# Minibinder variants against the bacterial protease ClpP

The target is ClpP, the proteolytic subunit of the bacterial ATP-dependent Clp protease. Its binding site comprises an exposed strand, a neighbouring helix and a pocket lined partly by loops.

Target sequence: MADCNEKKEAETPSMIKKAEEYLATKRRVFLWGQVDDESAERIVKQLLYLDSLNNDDIVFFINSPGGVISSGLAIYDCMNAIKSDVVTVCCGQAASMGAVLLTAGAKGKRAAWPNARIMIHQPLIHGEIVAPASDIQIQAEEMLRIRGITGKILAETSGHTMEEIDRDTERDNFMSAEEAKAYGLVDKVESLI

Starting minibinder, 63 residues: MKTEREKLIEALETLLGFYYSERDHPGAQDVTESIEDLEEYLEEVKAGEYKRRYLRLLGKYYM

A model of the two together, with the target as the first chain:
């Protein structure tokens, strides 16, 4: 026998879908969790679609610990390729690649909620594969290239030198919203919605 | 022009640098075996004994 509890469960997904549809009409895009192929594909498609409708600002909410660098760079490049300004907003946390995407927002339009935590860190290698030793040089060269790319983004967006970025990302560097603003990662601390 | 051995030494030292940095971060993944494997291979290469073998390398570039 179907009852109110079963109906509540079905309507809960429906309410979430209604909220998502409403927020899309307001040009809101969400990264909530890992940066990976799935989230990057979704966000890139959303950015391209919204940009095709008009070039008003897109508001990109970020609550992310980071993730796969190539996925994050796909989002980053898309943000720079579209005509719309991307307003970035840190909600909860923006760590590692999440911080890169946060600070890559349109200049003057990068925000953090008052209790947000921002963390910057140098690239890491995660997981293991079994590979021939001849791949070691390829891996080393690629890691240095990736560090150069991500470090350059952080330096340019924050106004710090590459040397300062290298020093400040050697260990996990956690910042409050106000500290991130002072560092140059965001432009304002406010509950932007 | 660098020899293949010299290139391999440089690459091993570069990767170890990243692994050492990973080890020093709070909450970092356990990279002890990877460091030991790379250090052993580096010593073999420095001794002129580098041979074709397989190593456990980290897989994804993460941030």
């Amino acid at each position: 026998m179907a009852d109110c509890n079963e109906k509540k469960e079905a309507e809960t997904p429906s309410m979430i879908k209604k909220a998502e549809e409403y927020l899309a009409t307001k040009r809101r895009v969400f990264l909530w969790g890992q940066v990976d192929d799935e989230s990057a594909e979704r966000i890139v498609k959303q950015l391209l679609y919204l940009d095709s409708l008009n070039n008003d600002d897109i508001v990109f909410f970020i609550n992310s610990p980071g993730g796969v660098i190539s996925s994050g760079l796909a989002i980053y490049d898309c943000m720079n390729a579209i005509k719309s300004d991307v307003v970035t907003v840190c909600c909860g946390q923006a760590a590692s690649m999440g911080a890169v995407l946060l600070t890559a927002g349109a200049k003057g339009k990068r925000a953090a909620w008052p209790n947000a935590r921002i963390m910057i860190h140098q690239p890491l290698i995660h997981g293991e594969i079994v590979a021939p030793a001849s791949d070691i040089q390829i891996q080393a060269e690629e890691m240095l290239r990736i560090r150069g790319i991500t470090g350059k983004i952080l330096a340019e967006t924050s106004g710090h030198t590459m040397e300062e970025i290298d020093r400040d990302t050697e260990r996990d560097n956690f910042m409050s919203a106000e500290e991130a603003k002072a560092y140059g990662l965001v432009d304002k601390v406010e509950s932007l919605i | 022009m660098k020899t293949e051995r010299e290139k391999l030494i440089e690459a091993l030292e570069t990767l170890l640098g990243f692994y050492y940095s990973e080890r020093d971060h709070p909450g970092a993944q356990d990279v002890t075996e990877s460091i030991e494997d790379l250090e052993e291979y580096l010593e073999e290469v420095k001794a002129g004994e580098y041979k074709r073998r397989y190593l456990r390398l980290l897989g994804k570039y993460y941030m």

All structures and binding outcomes here are computed predictions, and none comes from an experiment.

In the starting model, the binder's first helix lies against target I136 to R147, its strand pairs with the target strand around H126 to A131, and its last residue enters the pocket. Each candidate is made from, and compared with, the incumbent, the best design so far.

## F18H and M63H

Binder F18 rests on target M143, L144 and R147, while binder M63 sits in the pocket among target I69, M97, V100 and P123. With histidine at both positions, the candidate ranks worse and is dropped. It yields no reliable model of the complex. Polar rings may suit these largely hydrophobic surroundings poorly, but neither mutation can be singled out.

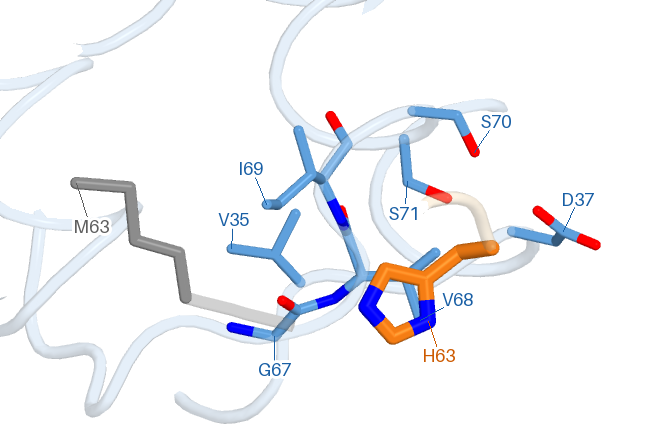
M63H overlaid on the earlier design's pose, with the old side chain gray, the new one orange and target residues, including G67, V68 and I69, blue. Here and below, any dashes link polar atoms that lie close in one sampled model; the discussion ignores those that don't recur across predictions.

## L15I

In the binder's first helix, L15 touches target I136, Q139 and A140. Isoleucine leaves the ranking essentially unchanged and is not adopted. It keeps I136 and A140 but loses Q139, and the salt bridge from binder R56 to target E128 disappears. Either aliphatic side chain seems adequate for this patch.

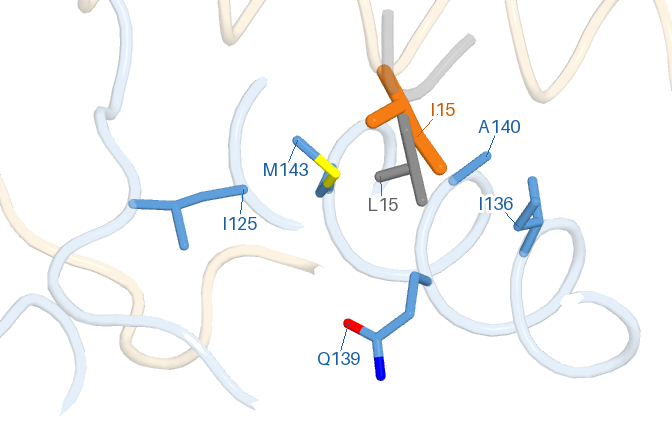
L15I beside target I136, Q139 and A140.

## R53I and L58W

Binder R53, just before the strand, forms a backbone hydrogen bond with target A133, and strand residue L58 lies against target I125 and G127. The double mutant ranks level with the incumbent, which stays. I53 retains the bond, and W58 touches only I125, so the larger ring appears to add nothing useful.

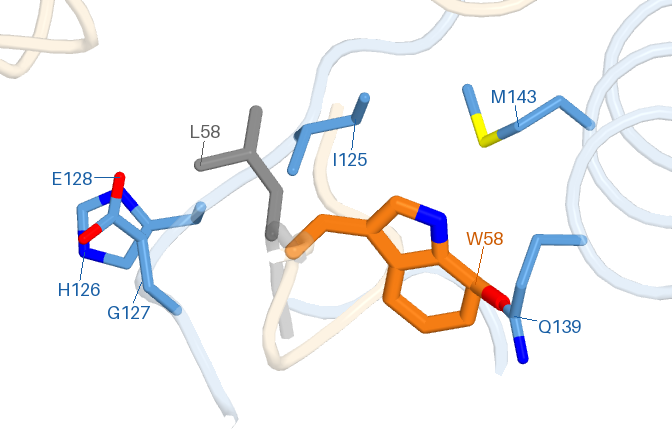
L58W near target I125, H126 and G127.

## R53Y

Tyrosine now replaces binder R53, the backbone partner of target A133. The rank hardly moves, and arginine stays. The bond persists, as expected of a main-chain interaction. Elsewhere, binder S21 and L57 gain contacts with target E170 and I129, respectively, perhaps offset by binder E33 approaching the like-charged target E128.

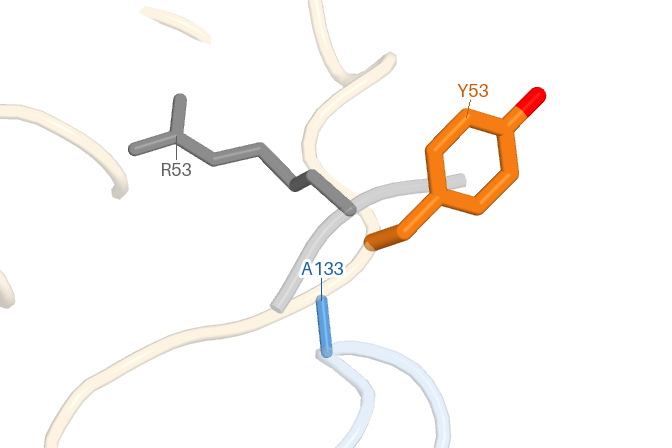
R53Y next to target A133.

## T14I and S34K

Binder T14 meets target A140 and L144, and S34, in the binder's second helix, hydrogen-bonds to target E128. This candidate ranks about the same and is set aside. I14 covers the same residues, and K34 forms a salt bridge with E128, while binder Q29 loses contact with target H126. The charge pair may gain little because water competes for both partners.

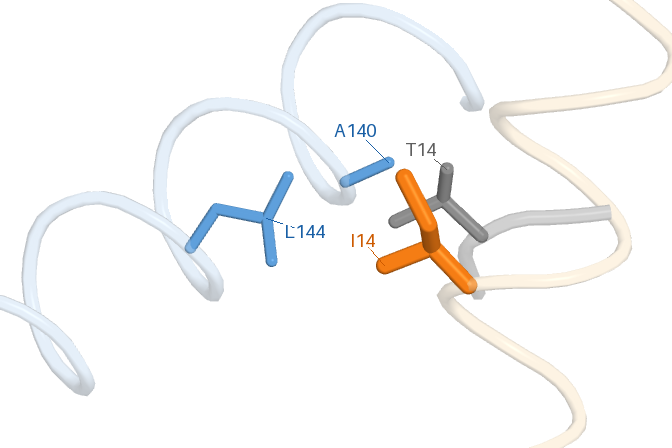
T14I against target A140 and L144.

## L57V and M63Q

Binder L57 pairs with the backbone of target I129 and touches A131 and I136; binder M63 fills the pocket and bonds to the backbones of target G67 and M97. Mutating both makes no clear difference to the rank, so the incumbent stands. V57 keeps its pairing but contacts only I129. Q63 loses M97 and V100 yet stays in the pocket, bonding to the backbone of target H121, which may compensate for its polarity.

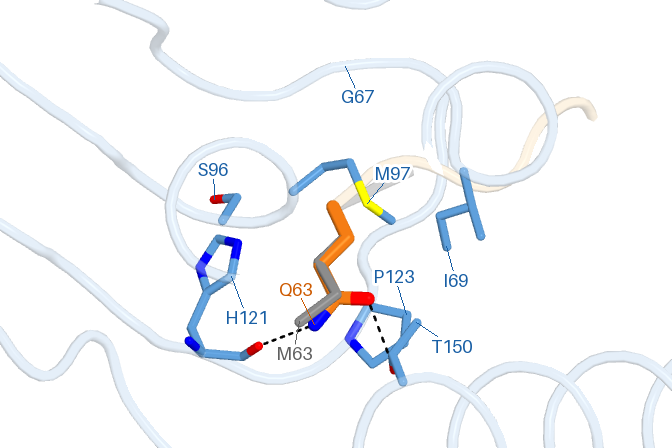
M63Q among target I69, S96, H121, P123 and T150.

## E22Q and K60V

E22, in the binder's first helix, only grazes target L124, and binder K60 pairs with the backbone of target H126. The candidate ranks better and becomes the incumbent.

Q22 hydrogen-bonds to the backbones of target P123 and I125 and lies against L124 and I125, while V60 keeps the existing pairing. Binder F18 and Y19 gain contact with target I125, although binder Q29 and Y61 lose theirs. Unlike glutamate, glutamine can donate hydrogen bonds to backbone carbonyls. That is a plausible source of the gain, though the two mutations are not separated.

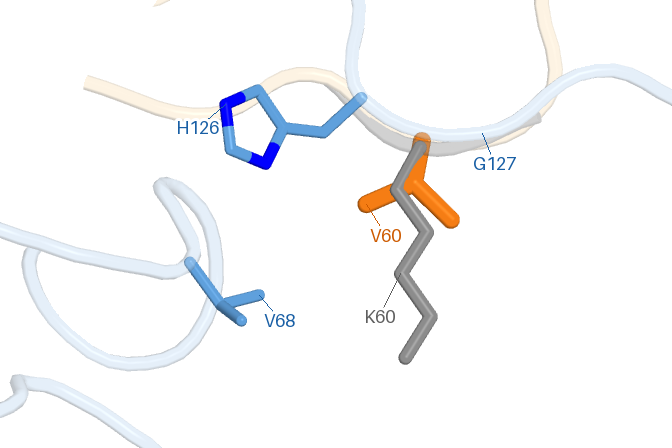
K60V near target V68, H126 and G127.

## R56I and Y62S

Binder R56 touches target E128. Binder Y62 contacts target G67, V68 and H126, hydrogen-bonds to target Q34 and pairs with L124. The result ranks alongside the incumbent, and neither mutation is kept. I56 still meets E128, and S62 retains the pairing while hydrogen-bonding to H126. This suggests that neither large side chain is essential.

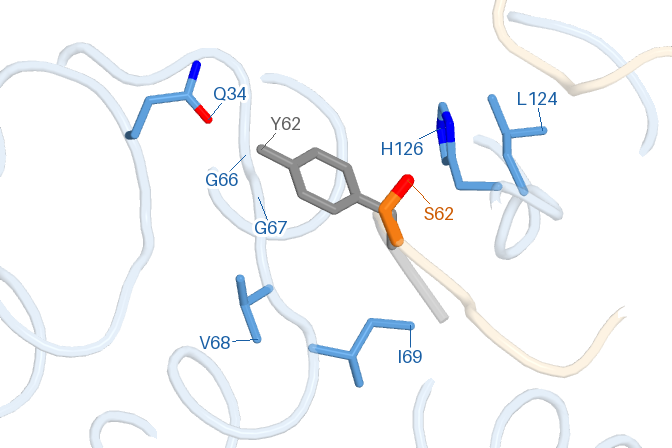
Y62S with target Q34, G67, V68, L124 and H126.

## L38P and L58M

L38, in the binder's second helix, makes marginal contact with target I136, and binder L58 now rests on target I125 and M143. This pair ranks far worse and is discarded. The binder cannot be placed on the target with confidence. Proline lacks a backbone amide hydrogen and probably disrupts the helix, although a contribution from L58M cannot be excluded.

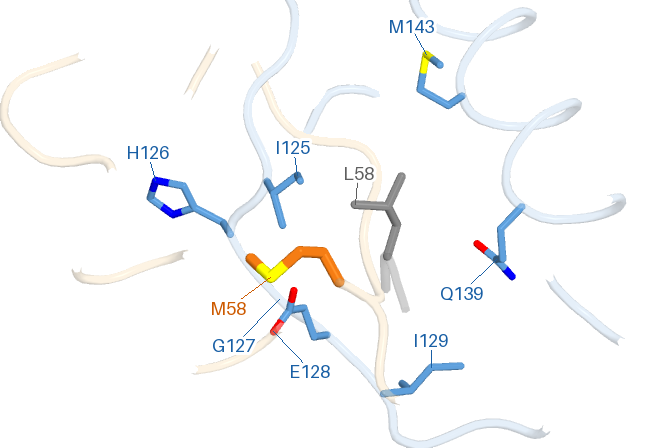
L58M overlaid on the earlier design's pose, near target I125, Q139 and M143.

## Y54Q

At the start of the binder strand, Y54 covers target V130, A131 and P132. Glutamine ranks no differently and is not retained. It touches only V130, implying that the ring's wider coverage contributes little.

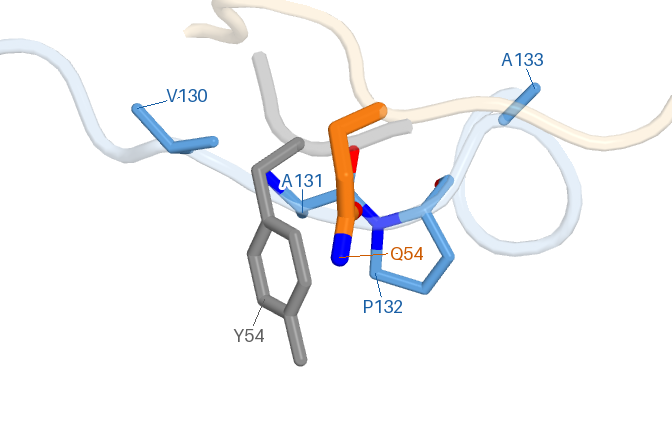
Y54Q beside target V130, A131 and P132.

## V60G

Binder V60 engages target H126 through a backbone hydrogen bond. Removing its side chain gives a design that ranks better, and G60 is carried forward. The bond remains, while binder T14 and Y54 lose contact with target A140 and A131, respectively. These contacts do not explain the gain; glycine may let the strand adopt a more favorable shape.

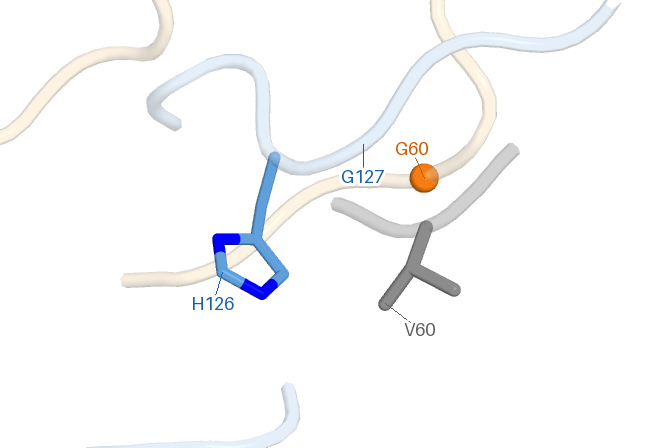
V60G opposite target H126 and G127.

## L15I in the Q22, G60 background

Binder L15, still against target I136, Q139 and A140, is again changed to isoleucine. The ranking stays about the same, so leucine remains. I15 trades Q139 for target M143. Binder T14, F18 and Y61 gain contacts while Y19, Q22 and R23 give some up, and these shifts may cancel.

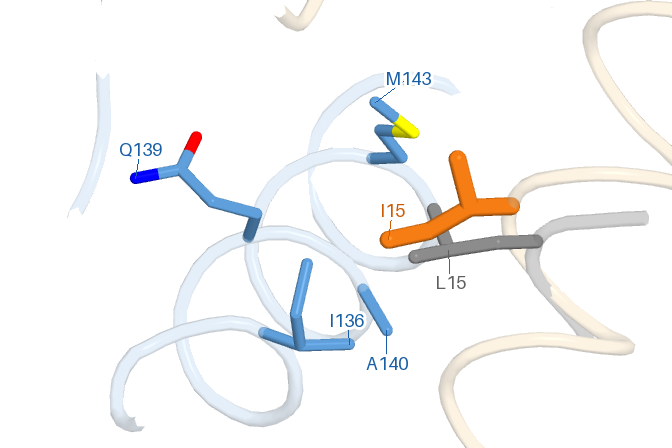
L15I among target I136, Q139, A140 and M143.

## L15I and S34Y

The same mutation of binder L15, on the target helix, is combined with tyrosine at binder S34, which hydrogen-bonds to target E128. Together they rank better, and both enter the incumbent. I15 contacts target I136, A140 and M143, and Y34 lies against E128 in place of the hydrogen bond. Because L15I alone is neutral in this background, the gain points to S34Y, by itself or together with I15. The ring probably offers a broader contact surface.

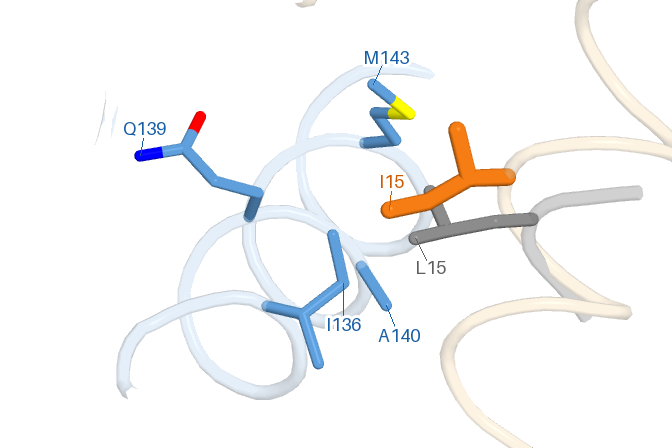
L15I facing target I136, A140 and M143.

## D24V and Y41W

Binder D24, in a loop, just brushes target R171, and Y41, in the second helix, scarcely reaches target A133. The candidate ranks worse, leaving the incumbent in place. V24 stays peripheral, while W41 settles against target A133 and I136. The added contact does not account for the decline, which might reflect a cost to the binder's own fold.

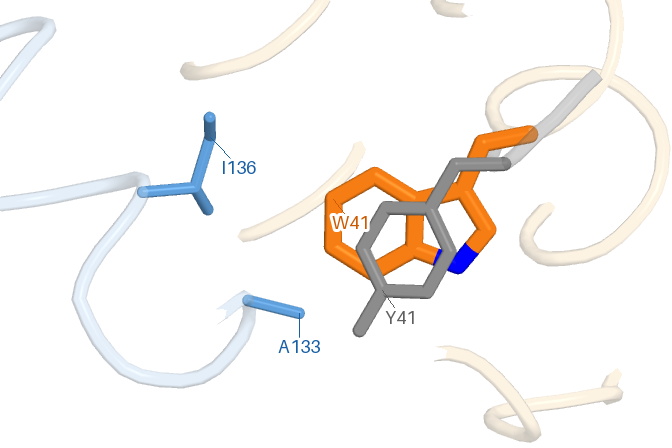
Y41W near target A133 and I136.

## H25R and G59F

Binder loop residue H25 touches target L124 and R171 and hydrogen-bonds to D172 and the E170 backbone. Binder G59 pairs with target G127. With both mutated, the design ranks worse and is not kept. R25 forms a salt bridge with D172 and bonds to target H121, but loses E170 and R171. F59 keeps its pairing and touches target I129, while binder R56, L57 and L58 all lose interactions. Crowding along the strand or a poorer loop fit could be responsible.

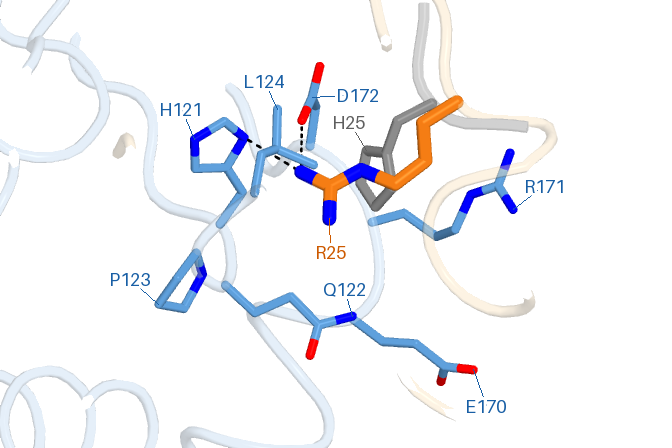
H25R among target H121, L124, E170, R171 and D172.

## I15L and Q22I

Binder I15 contacts target I136, A140 and M143, while binder Q22 touches target L124 and bonds to the I125 backbone. This combination ranks far worse and is rejected. L15 resumes its earlier contacts, and I22 still touches L124 but cannot make the side-chain hydrogen bond. The salt bridge from binder R56 to target E128 is also lost. Since leucine and isoleucine rank alike at position 15 in earlier comparisons, Q22I is the likelier cause.

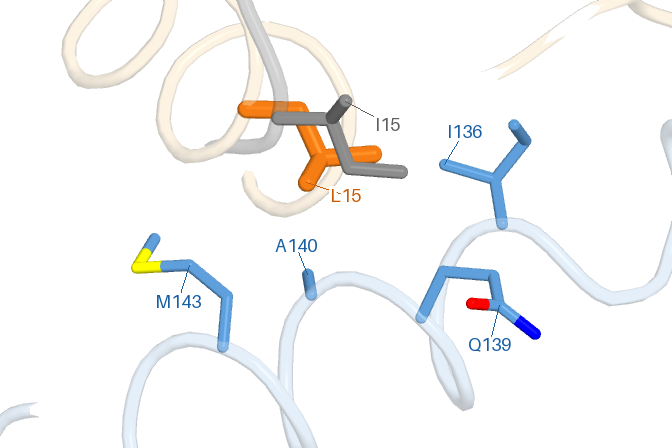
I15L beside target I136, Q139, A140 and M143.

## Y54R and L55F

Binder Y54 rests on target V130 and P132, and binder L55 pairs with target A131 while touching A133 and I136. The candidate ranks worse, and the incumbent holds. Both new residues keep those contacts, but binder L57 loses target I136 as binder Y41 gains it, and binder L58 loses target H126. The bulkier F55 may displace its neighbours, though R54 could also contribute.

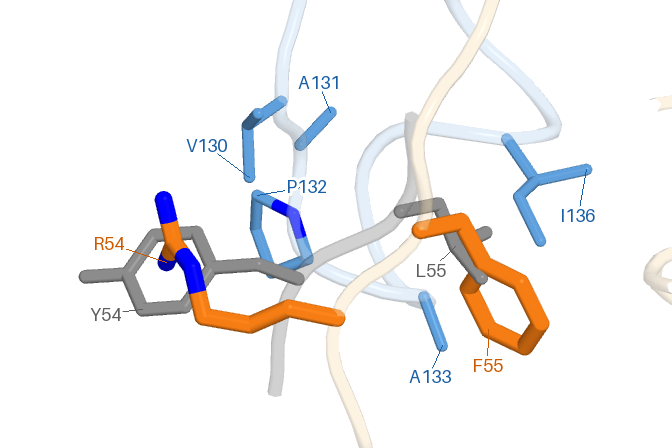
L55F and Y54R along target V130, A131, P132, A133 and I136.

## The design with L15I, E22Q, S34Y and K60G

The best design overall carries these four mutations. It ranks far better than the start, and its interface is predicted with confidence.

Final sequence: MKTEREKLIEALETILGFYYSQRDHPGAQDVTEYIEDLEEYLEEVKAGEYKRRYLRLLGGYYM

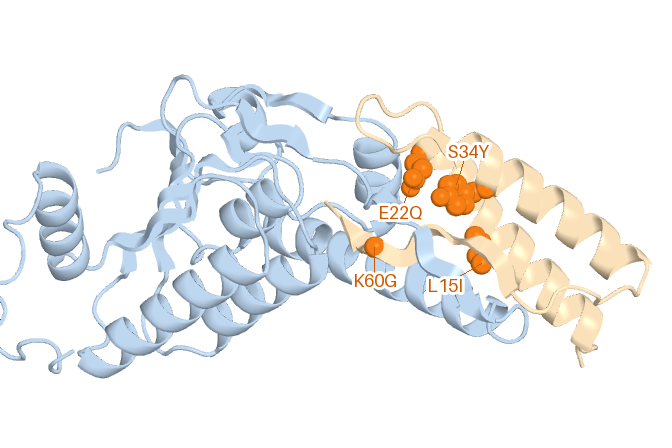
The final complex, with the target pale blue, the binder pale orange and side chains that differ from the start as orange spheres.

## What the target wants from a binder

The predictions favor a binder strand, spanning roughly positions 54 to 62, that pairs with the target backbone from L124 to A131. Several of its side chains can vary, but glycine is preferred over valine at 60. The target helix around I136, A140 and M143 takes hydrophobic partners: binder L8, A11, L12, F18, L55, L57 and Y61, with leucine or isoleucine at 15. Binder M63 fills the pocket, where glutamine also appears tolerated.

Among polar contacts, the models favor glutamine at binder position 22, bonding to the target I125 backbone, and retain histidine at 25 beside target E170 to D172. At binder position 34, they favor tyrosine against target E128, in the presence of I15.

The changes to avoid all come from paired mutations, so each is an inference. The strongest warnings concern proline in the binder's second helix and a nonpolar residue at 22. The predictions also disfavor histidines at 18 and 63 together, and the pairs that put larger aromatic rings at 41, 55 or 59, even where those rings keep or add contacts.